The target was a DUF493 domain-containing protein from Bacteroidota.

Target sequence: MKQDFEGLRKKLYKISFPDLYLFKFIVKSDVKKIAQIEALFNSDNAQIRLTESSKGTFVSISVKEIMLSSDEIINIYIQSSKIEGVIAL

Starting minibinder: SLLEEIQESFSSFPLYYNPKDVKSPEEFISIEKEVQSFISNDLSKVEKEAKEIESSEEEKELVEDLIDLILFTASEFLEEMKQDFIEFLKRLSQ

Modelled complex:
């Protein structure tokens, strides 16, 4: 198992759902990879911000969305981890 | 490659947002320390290790660009949390 979500799950049980959660991802500046991250969220409710690196090779994707449970948050991190080269902060 | 090693160094989730933490001065300070520790310890260590690895000038430029964006993203995370905390305080005074 490449990633251990147990530490994150412990921190998430403090949250009283539903509540706002902030995700931050970094990927190569590639339309396909950006679309893969954005597809993980509800476009009607998500507040998404993109910021390019100085040389434009990478992009930071910030997503604020109301989450309904810790399982929903963890599933997003699991799905994002399937995208090659994604960094989740 | 060096780029792949940097990407794997951040495969864990060192930063996370907890809405309760921005609704308490004590918890906000705790998160602020966590983000500053990430910048000062985790990111700084990766940057130092990246300079020790033999790589092409082109690959070094890619890694530098990535590390700069990671730093900016962590700093932006702090700023967004500060704004959320300020907004919370304003609503309490109403």
């Amino acid at each position: 198992m490449k990633q251990d979500f147990e530490g994150l799950r412990k921190k998430l049980y403090k949250i009283s759902f539903p509540d706002l959660y902030l995700f931050k991802f970094i990927v190569k500046s590639d339309v396909k990879k950006i679309a893969q991250i954005e597809a993980l969220f509800n476009s009607d409710n998500a507040q998404i911000r993109l910021t390019e690196s100085s040389k434009g090779t990478f992009v930071s994707i910030s997503v604020k969305e109301i989450m309904l449970s810790s399982d929903e948050i963890i599933n997003i991190y699991i799905q994002s981890s399937k995208i090659e080269g994604v960094i989740a902060l | 490659s060096l780029l792949e090693e940097i990407q794997e160094s951040f495969s864990s989730f060192p930063l996370y947002y907890n809405p309760k933490d921005v609704k308490s001065p004590e918890e906000f300070i705790s998160i602020e320390k966590e983000v500053q520790s990430f910048i000062s310890n985790d990111l700084s260590k990766v940057e130092k290790e990246a300079k020790e690895i033999e790589s092409s000038e082109e690959e070094k430029e890619l890694v530098e660009d990535l590390i700069d964006l990671i730093l900016f993203t962590a700093s932006e995370f702090l700023e967004e949390m500060k704004q959320d905390f300020i907004e919370f305080l304003k609503r309490l005074s109403q």

Every structure and binding outcome here was computed, and none was measured.

With Q7→M, L66→R and E80→N in the binder, predicted binding deteriorated sharply. E80 had formed salt bridges with target K24 and R49, whereas neutral N80 only rested against K24. L66 had lain against target F58 and I87, a hydrophobic surface ill suited to arginine, and R66 found no steady partner. M7 gave up a hydrogen bond to the backbone of target G85, and the pose shifted. Any of these changes could have contributed.

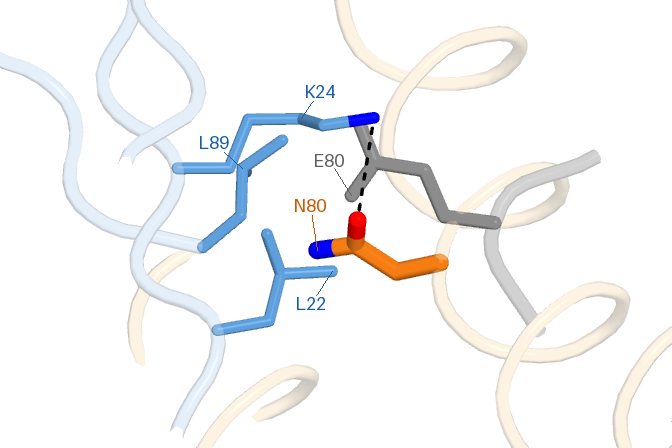
E80→N beside target L22, K24 and L89, with the old binder laid onto the new pose, the old side chain gray, the new one orange and target residues blue. These views use one predicted model apiece and draw its polar contacts as dashes; the text goes by what most predictions agree on, which may be fewer bonds.

The mutant carrying L3→T, E34→W, D65→E and E80→I had far lower predicted affinity than its parent, the starting design. W34 lost the salt bridge to target K11, and I80 lost those to target K24 and R49. T3 still touched target F58, and E65 still hydrogen-bonded to the target's S53–T57 loop, so the missing charge pairs seemed the likelier cause.

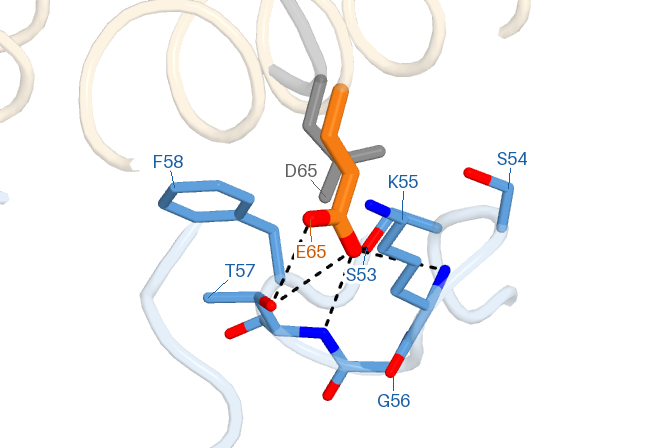
D65→E beside target residues S53 through F58.

I judged Q7→H, F10→Y and E80→I a loser for predicted binding. H7 moved its hydrogen bond from the backbone of target G85 to V86, and Y10 kept target I87 while adding L89. I80 merely grazed target L22, which again suggested that a hydrocarbon side chain could not stand in for the acid.

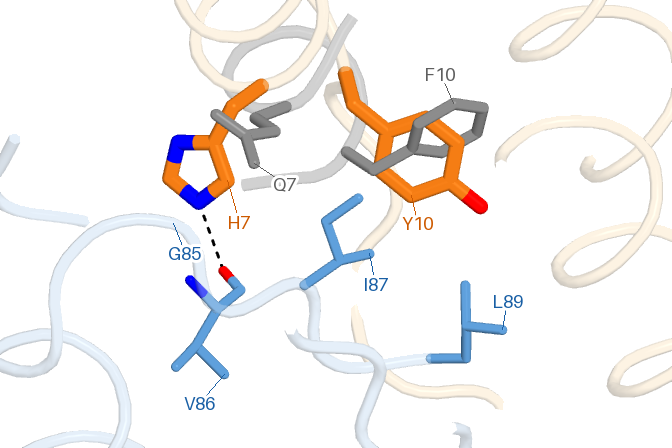
Q7→H and F10→Y beside target G85, V86, I87 and L89.

After Y16→V, N18→H, L69→M and E76→D, modelled binding improved, and this mutant became the parent. M69 retained leucine's contacts with target I26, S53, F58, V59 and S60 and also reached E52, plausibly because methionine is longer and more flexible. The shorter D76 preserved the salt bridges to target K24 and R49. In the binder's loop, V16 traded target L8 for Y21, and H18 made only glancing contacts. No single substitution could be given the credit.

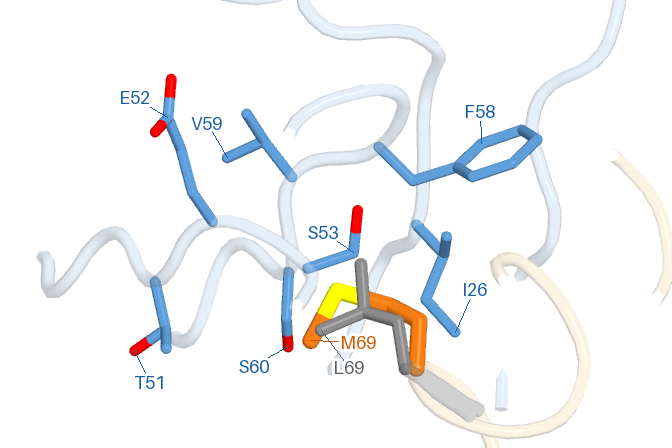
L69→M among target I26, E52, S53, F58, V59 and S60.

The L2→Y, Q7→V and P14→I mutant came out below the parent in computed affinity. Position 2 had no steady target contact before or after. V7 stayed against target G85 and I87 but lost the hydrogen bond to the G85 backbone. I14 settled against target F5 and Y77, where proline had only brushed K11 and L89. The lost bond, or a loop loosened without proline, may have outweighed that new contact.

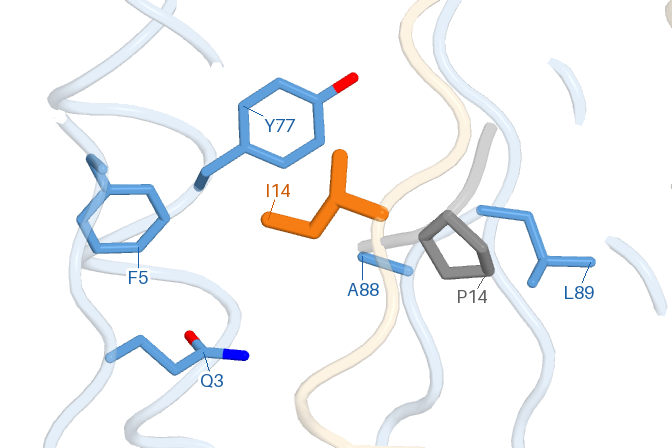
P14→I near target F5, Y77 and L89, with the old binder laid onto the new pose.

I counted L15→P, D68→S and D76→I as a heavy loss for predicted binding. I76 forfeited the salt bridges to target K24 and R49 and gained nothing in return, while S68 lost a faint contact with target S54. P15 added target L8 and Y77, but binder D65 lost its hydrogen bonds to target T57. Since both glutamate and aspartate had served at 76, removing the charge was a plausible cause.

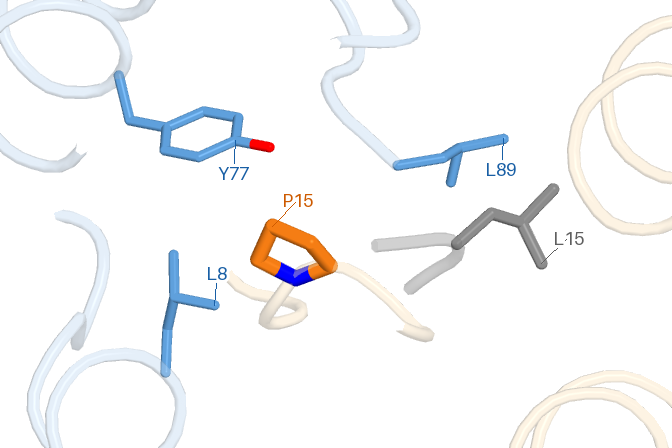
L15→P near target L8, Y77 and L89, with the old binder laid onto the new pose.

Following L15→M, D65→I, T73→L and F77→V, predicted binding fell steeply. D65 had hydrogen-bonded along the target's S53–T57 loop, and T73 to target S60, bonds that aliphatic side chains cannot make. M15 lost target L89, and V77 lost target L22 and K24. The binder adopted a different pose, so the new contacts of I65 probably reflected that move more than a good local fit.

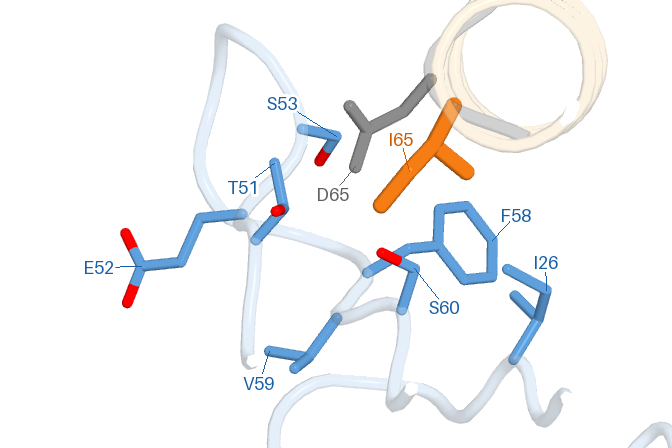
D65→I near target I26, S53, F58 and S60, with the old binder laid onto the new pose.

For Y17→R, P19→R, K23→H and F72→Y, expected affinity was about the same as that of the parent, which was retained. R17 lost target Y21 and L22, R19 lost target I15, D19 and L20, and H23 lost a marginal contact with target D19. Y72 lay against target T51 as phenylalanine had. These binder loop contacts seemed dispensable, although new ones, including a hydrogen bond from D65 to the backbone of target S54, may have compensated.

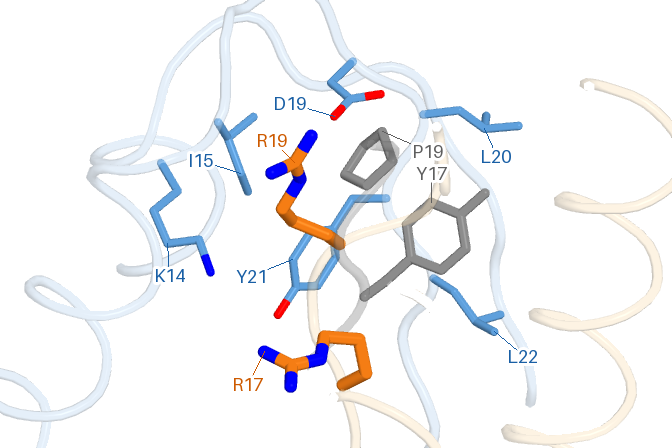
Y17→R and P19→R near target I15, D19, L20, Y21 and L22.

I rated E61→K, M69→F and E80→L a loser for modelled binding. K61 placed a positive charge near target K55, and L80 gave up the salt bridges to target K24 and R49. F69 touched the same residues as methionine, but nearby D65 lost hydrogen bonds to target S53 and the K55 backbone, despite gaining a salt bridge with K55. Repulsion, lost charge and ring bulk were all possible causes.

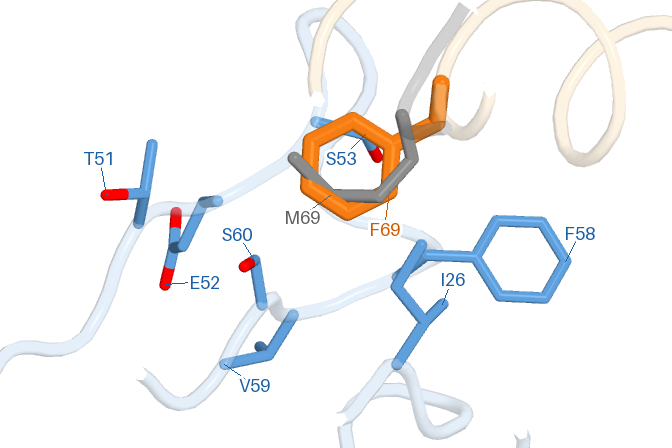
M69→F among target I26, E52, S53, F58, V59 and S60.

With P19→Q, K20→R, F72→H and F77→N, predicted binding deteriorated. The more polar H72 and N77 lost target T51 and L22, respectively, suggesting that those spots preferred a hydrophobic partner. Q19 kept only target I15. R20 spread over target L20, Y21 and L22 but brought its positive charge close to target K64.

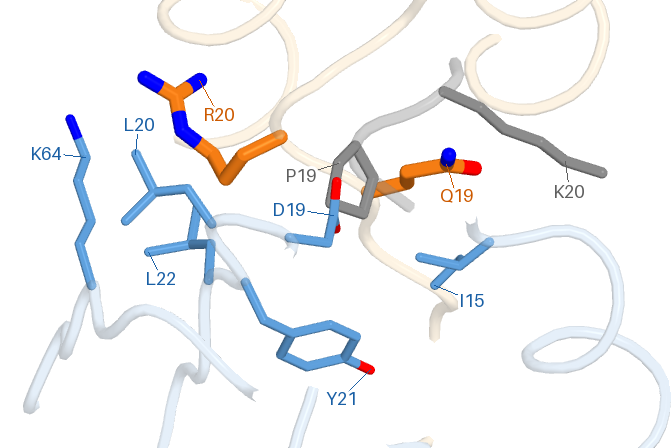
K20→R and P19→Q near target I15, L20, Y21, L22 and K64, with the old binder laid onto the new pose.

The Q7→L, L15→F and D65→V mutant had much lower computed affinity than the parent. V65 touched target I26 and S53 but could not reproduce aspartate's hydrogen bonds. F15 lost target L89, and L7 kept only target I87. Once more a hydrophobic residue at 65 accompanied a different pose, suggesting that the acid anchored the binder, although position 15 had changed both times too.

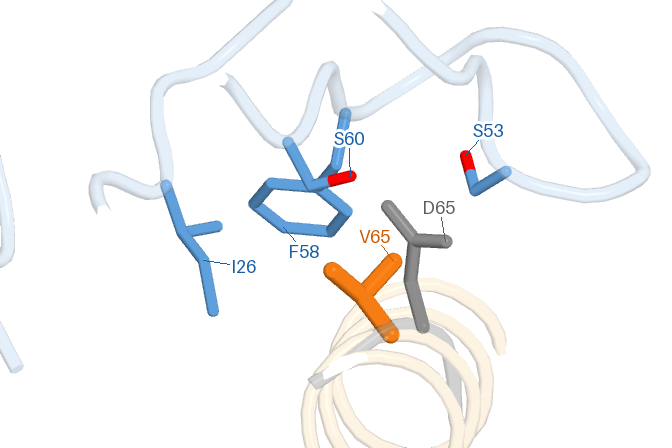
D65→V near target I26, S53, F58 and S60, with the old binder laid onto the new pose.

I judged Q7→L, F13→L and F77→L a winner for predicted binding, and this mutant became the parent. L13 left target F5 and L8 to sit among Y77, S80, S81 and A88, its backbone hydrogen-bonded to target Q3. Binder L15 gained a backbone hydrogen bond with target A88, so the smaller residue at 13 may have let the loop seat better. L77 kept target L22 and K24, and L7 stayed against target G85 and I87 without glutamine's hydrogen bond. Q7→L had also appeared in the preceding mutant, a reminder that a combined result says little about each substitution.

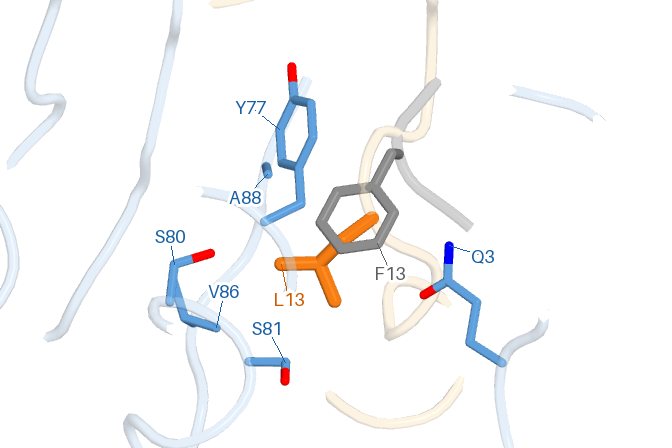
F13→L near target Q3, Y77, S80, S81 and A88, with the old binder laid onto the new pose.

After L7→I, F10→A, E80→I and D84→E, modelled binding weakened. I80 lost the salt bridge to target K24, and E84 lost that to target K64 despite keeping its charge, so side-chain length may have mattered there. I7 lost target I87, which A10 still touched with a much smaller side chain. Binder L13 also came away from target Y77, S80 and S81.

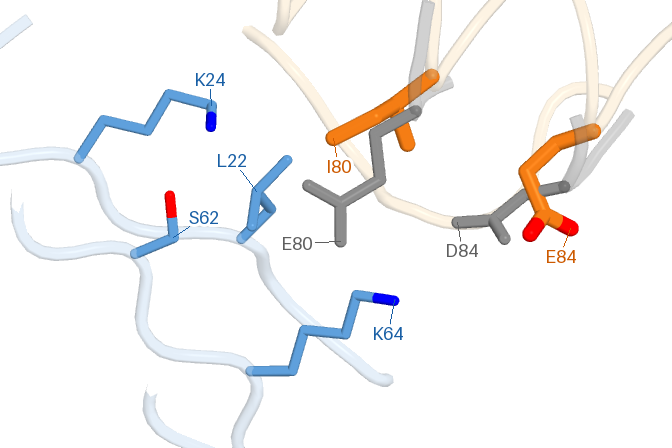
E80→I and D84→E near target L22, K24, S62 and K64.

For F38→W, M69→F and A74→E, predicted affinity was far below the parent's. W38 and F69 kept their predecessors' partners, while E74 pressed a charged side chain against target L89, which alanine had only skimmed. Binder L13 lost target Q3, Y77 and S80. All three substitutions added bulk, so crowding was a reasonable inference, as was the cost of placing an acid against leucine.

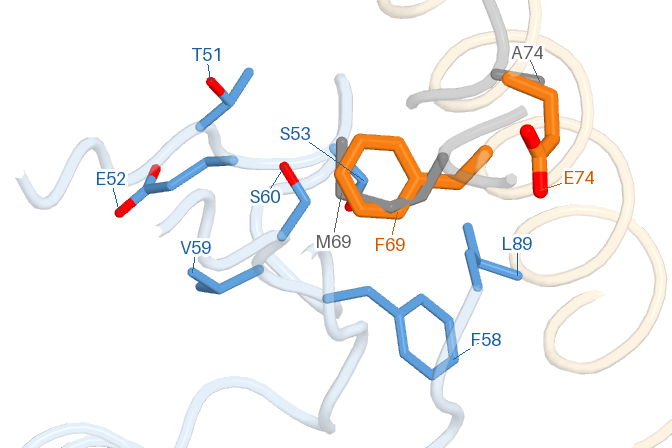
M69→F and A74→E near target E52, S53, F58, S60 and L89.

I counted F10→M, I31→L and V35→T as a large loss for computed binding. M10 still met target I87, and positions 31 and 35 had no steady target contact in either design, though binder L13 slipped off target Y77 and S80. The contacts did not explain so large a drop, and altered packing within the binder remained a guess.

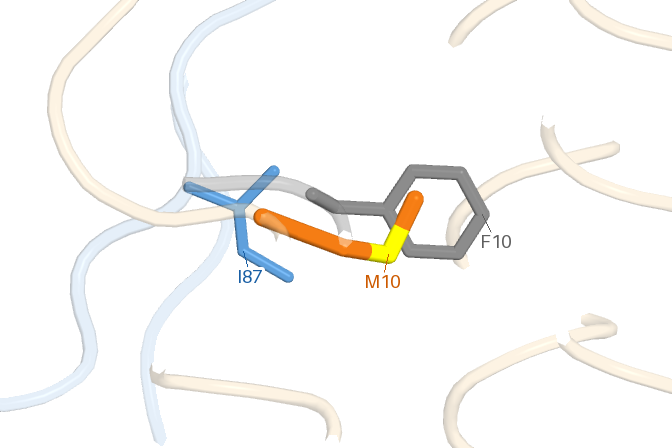
F10→M beside target I87.

With L13→F, F38→R and L77→Y, predicted binding deteriorated greatly. F13 only brushed target D4 and A88, leaving leucine's site at target Y77, S80 and S81, and binder L15 lost its backbone bond to target A88. Charged R38 lost the hydrophobic contact with target L89, while the new tyrosine kept target L22 and K24. Earlier parents had accommodated F13, so its effect probably depended on the surrounding residues.

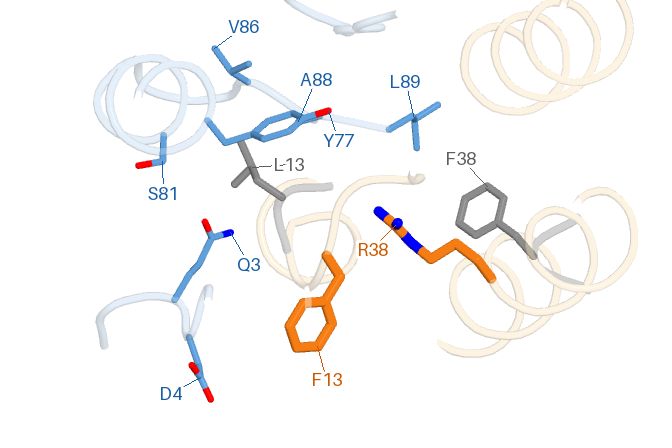
L13→F and F38→R near target Q3, D4, Y77, S81, A88 and L89.

The best design carried Q7→L, F13→L, Y16→V, N18→H, L69→M, E76→D and F77→L. It was predicted to bind far better than the starting design, and its interface was modelled with confidence.

Final sequence: SLLEEILESFSSLPLVYHPKDVKSPEEFISIEKEVQSFISNDLSKVEKEAKEIESSEEEKELVEDLIDMILFTASDLLEEMKQDFIEFLKRLSQ

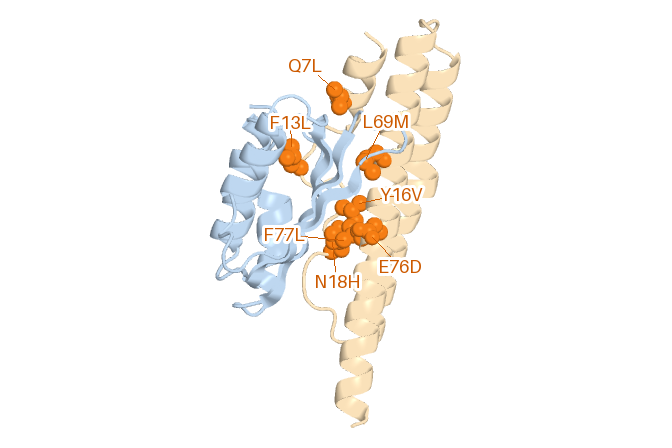
The whole final complex, with the target pale blue, the binder pale orange and side chains that differ from the start shown as orange spheres.

The predictions favored a binder whose third helix combined well-placed acids with a hydrophobic face. D65 hydrogen-bonded to the target's S53–T57 loop, D76 and E80 paired with target K24, and D84 paired with target K64. Between them, flexible M69 lay against target I26 and F58, the small polar T73 bonded to target S60, and L77 covered target L22. Elsewhere the favored side chains were hydrophobic: L7 and F10 at target I87, L13 among target Y77, S80 and S81, and L15 and F38 at target L89. Binder positions 17, 19 and 23 appeared more tolerant, and 72 accepted tyrosine.

The predictions disfavored every mutant that removed the acid at binder position 65, 76 or 80, put phenylalanine at 69, or introduced a charge at 38, 66 or 74, which faced hydrophobic target residues. New positive charges near target K55 or K64 also accompanied weaker predicted binding. Because substitutions always came in groups, each of these preferences remained an inference.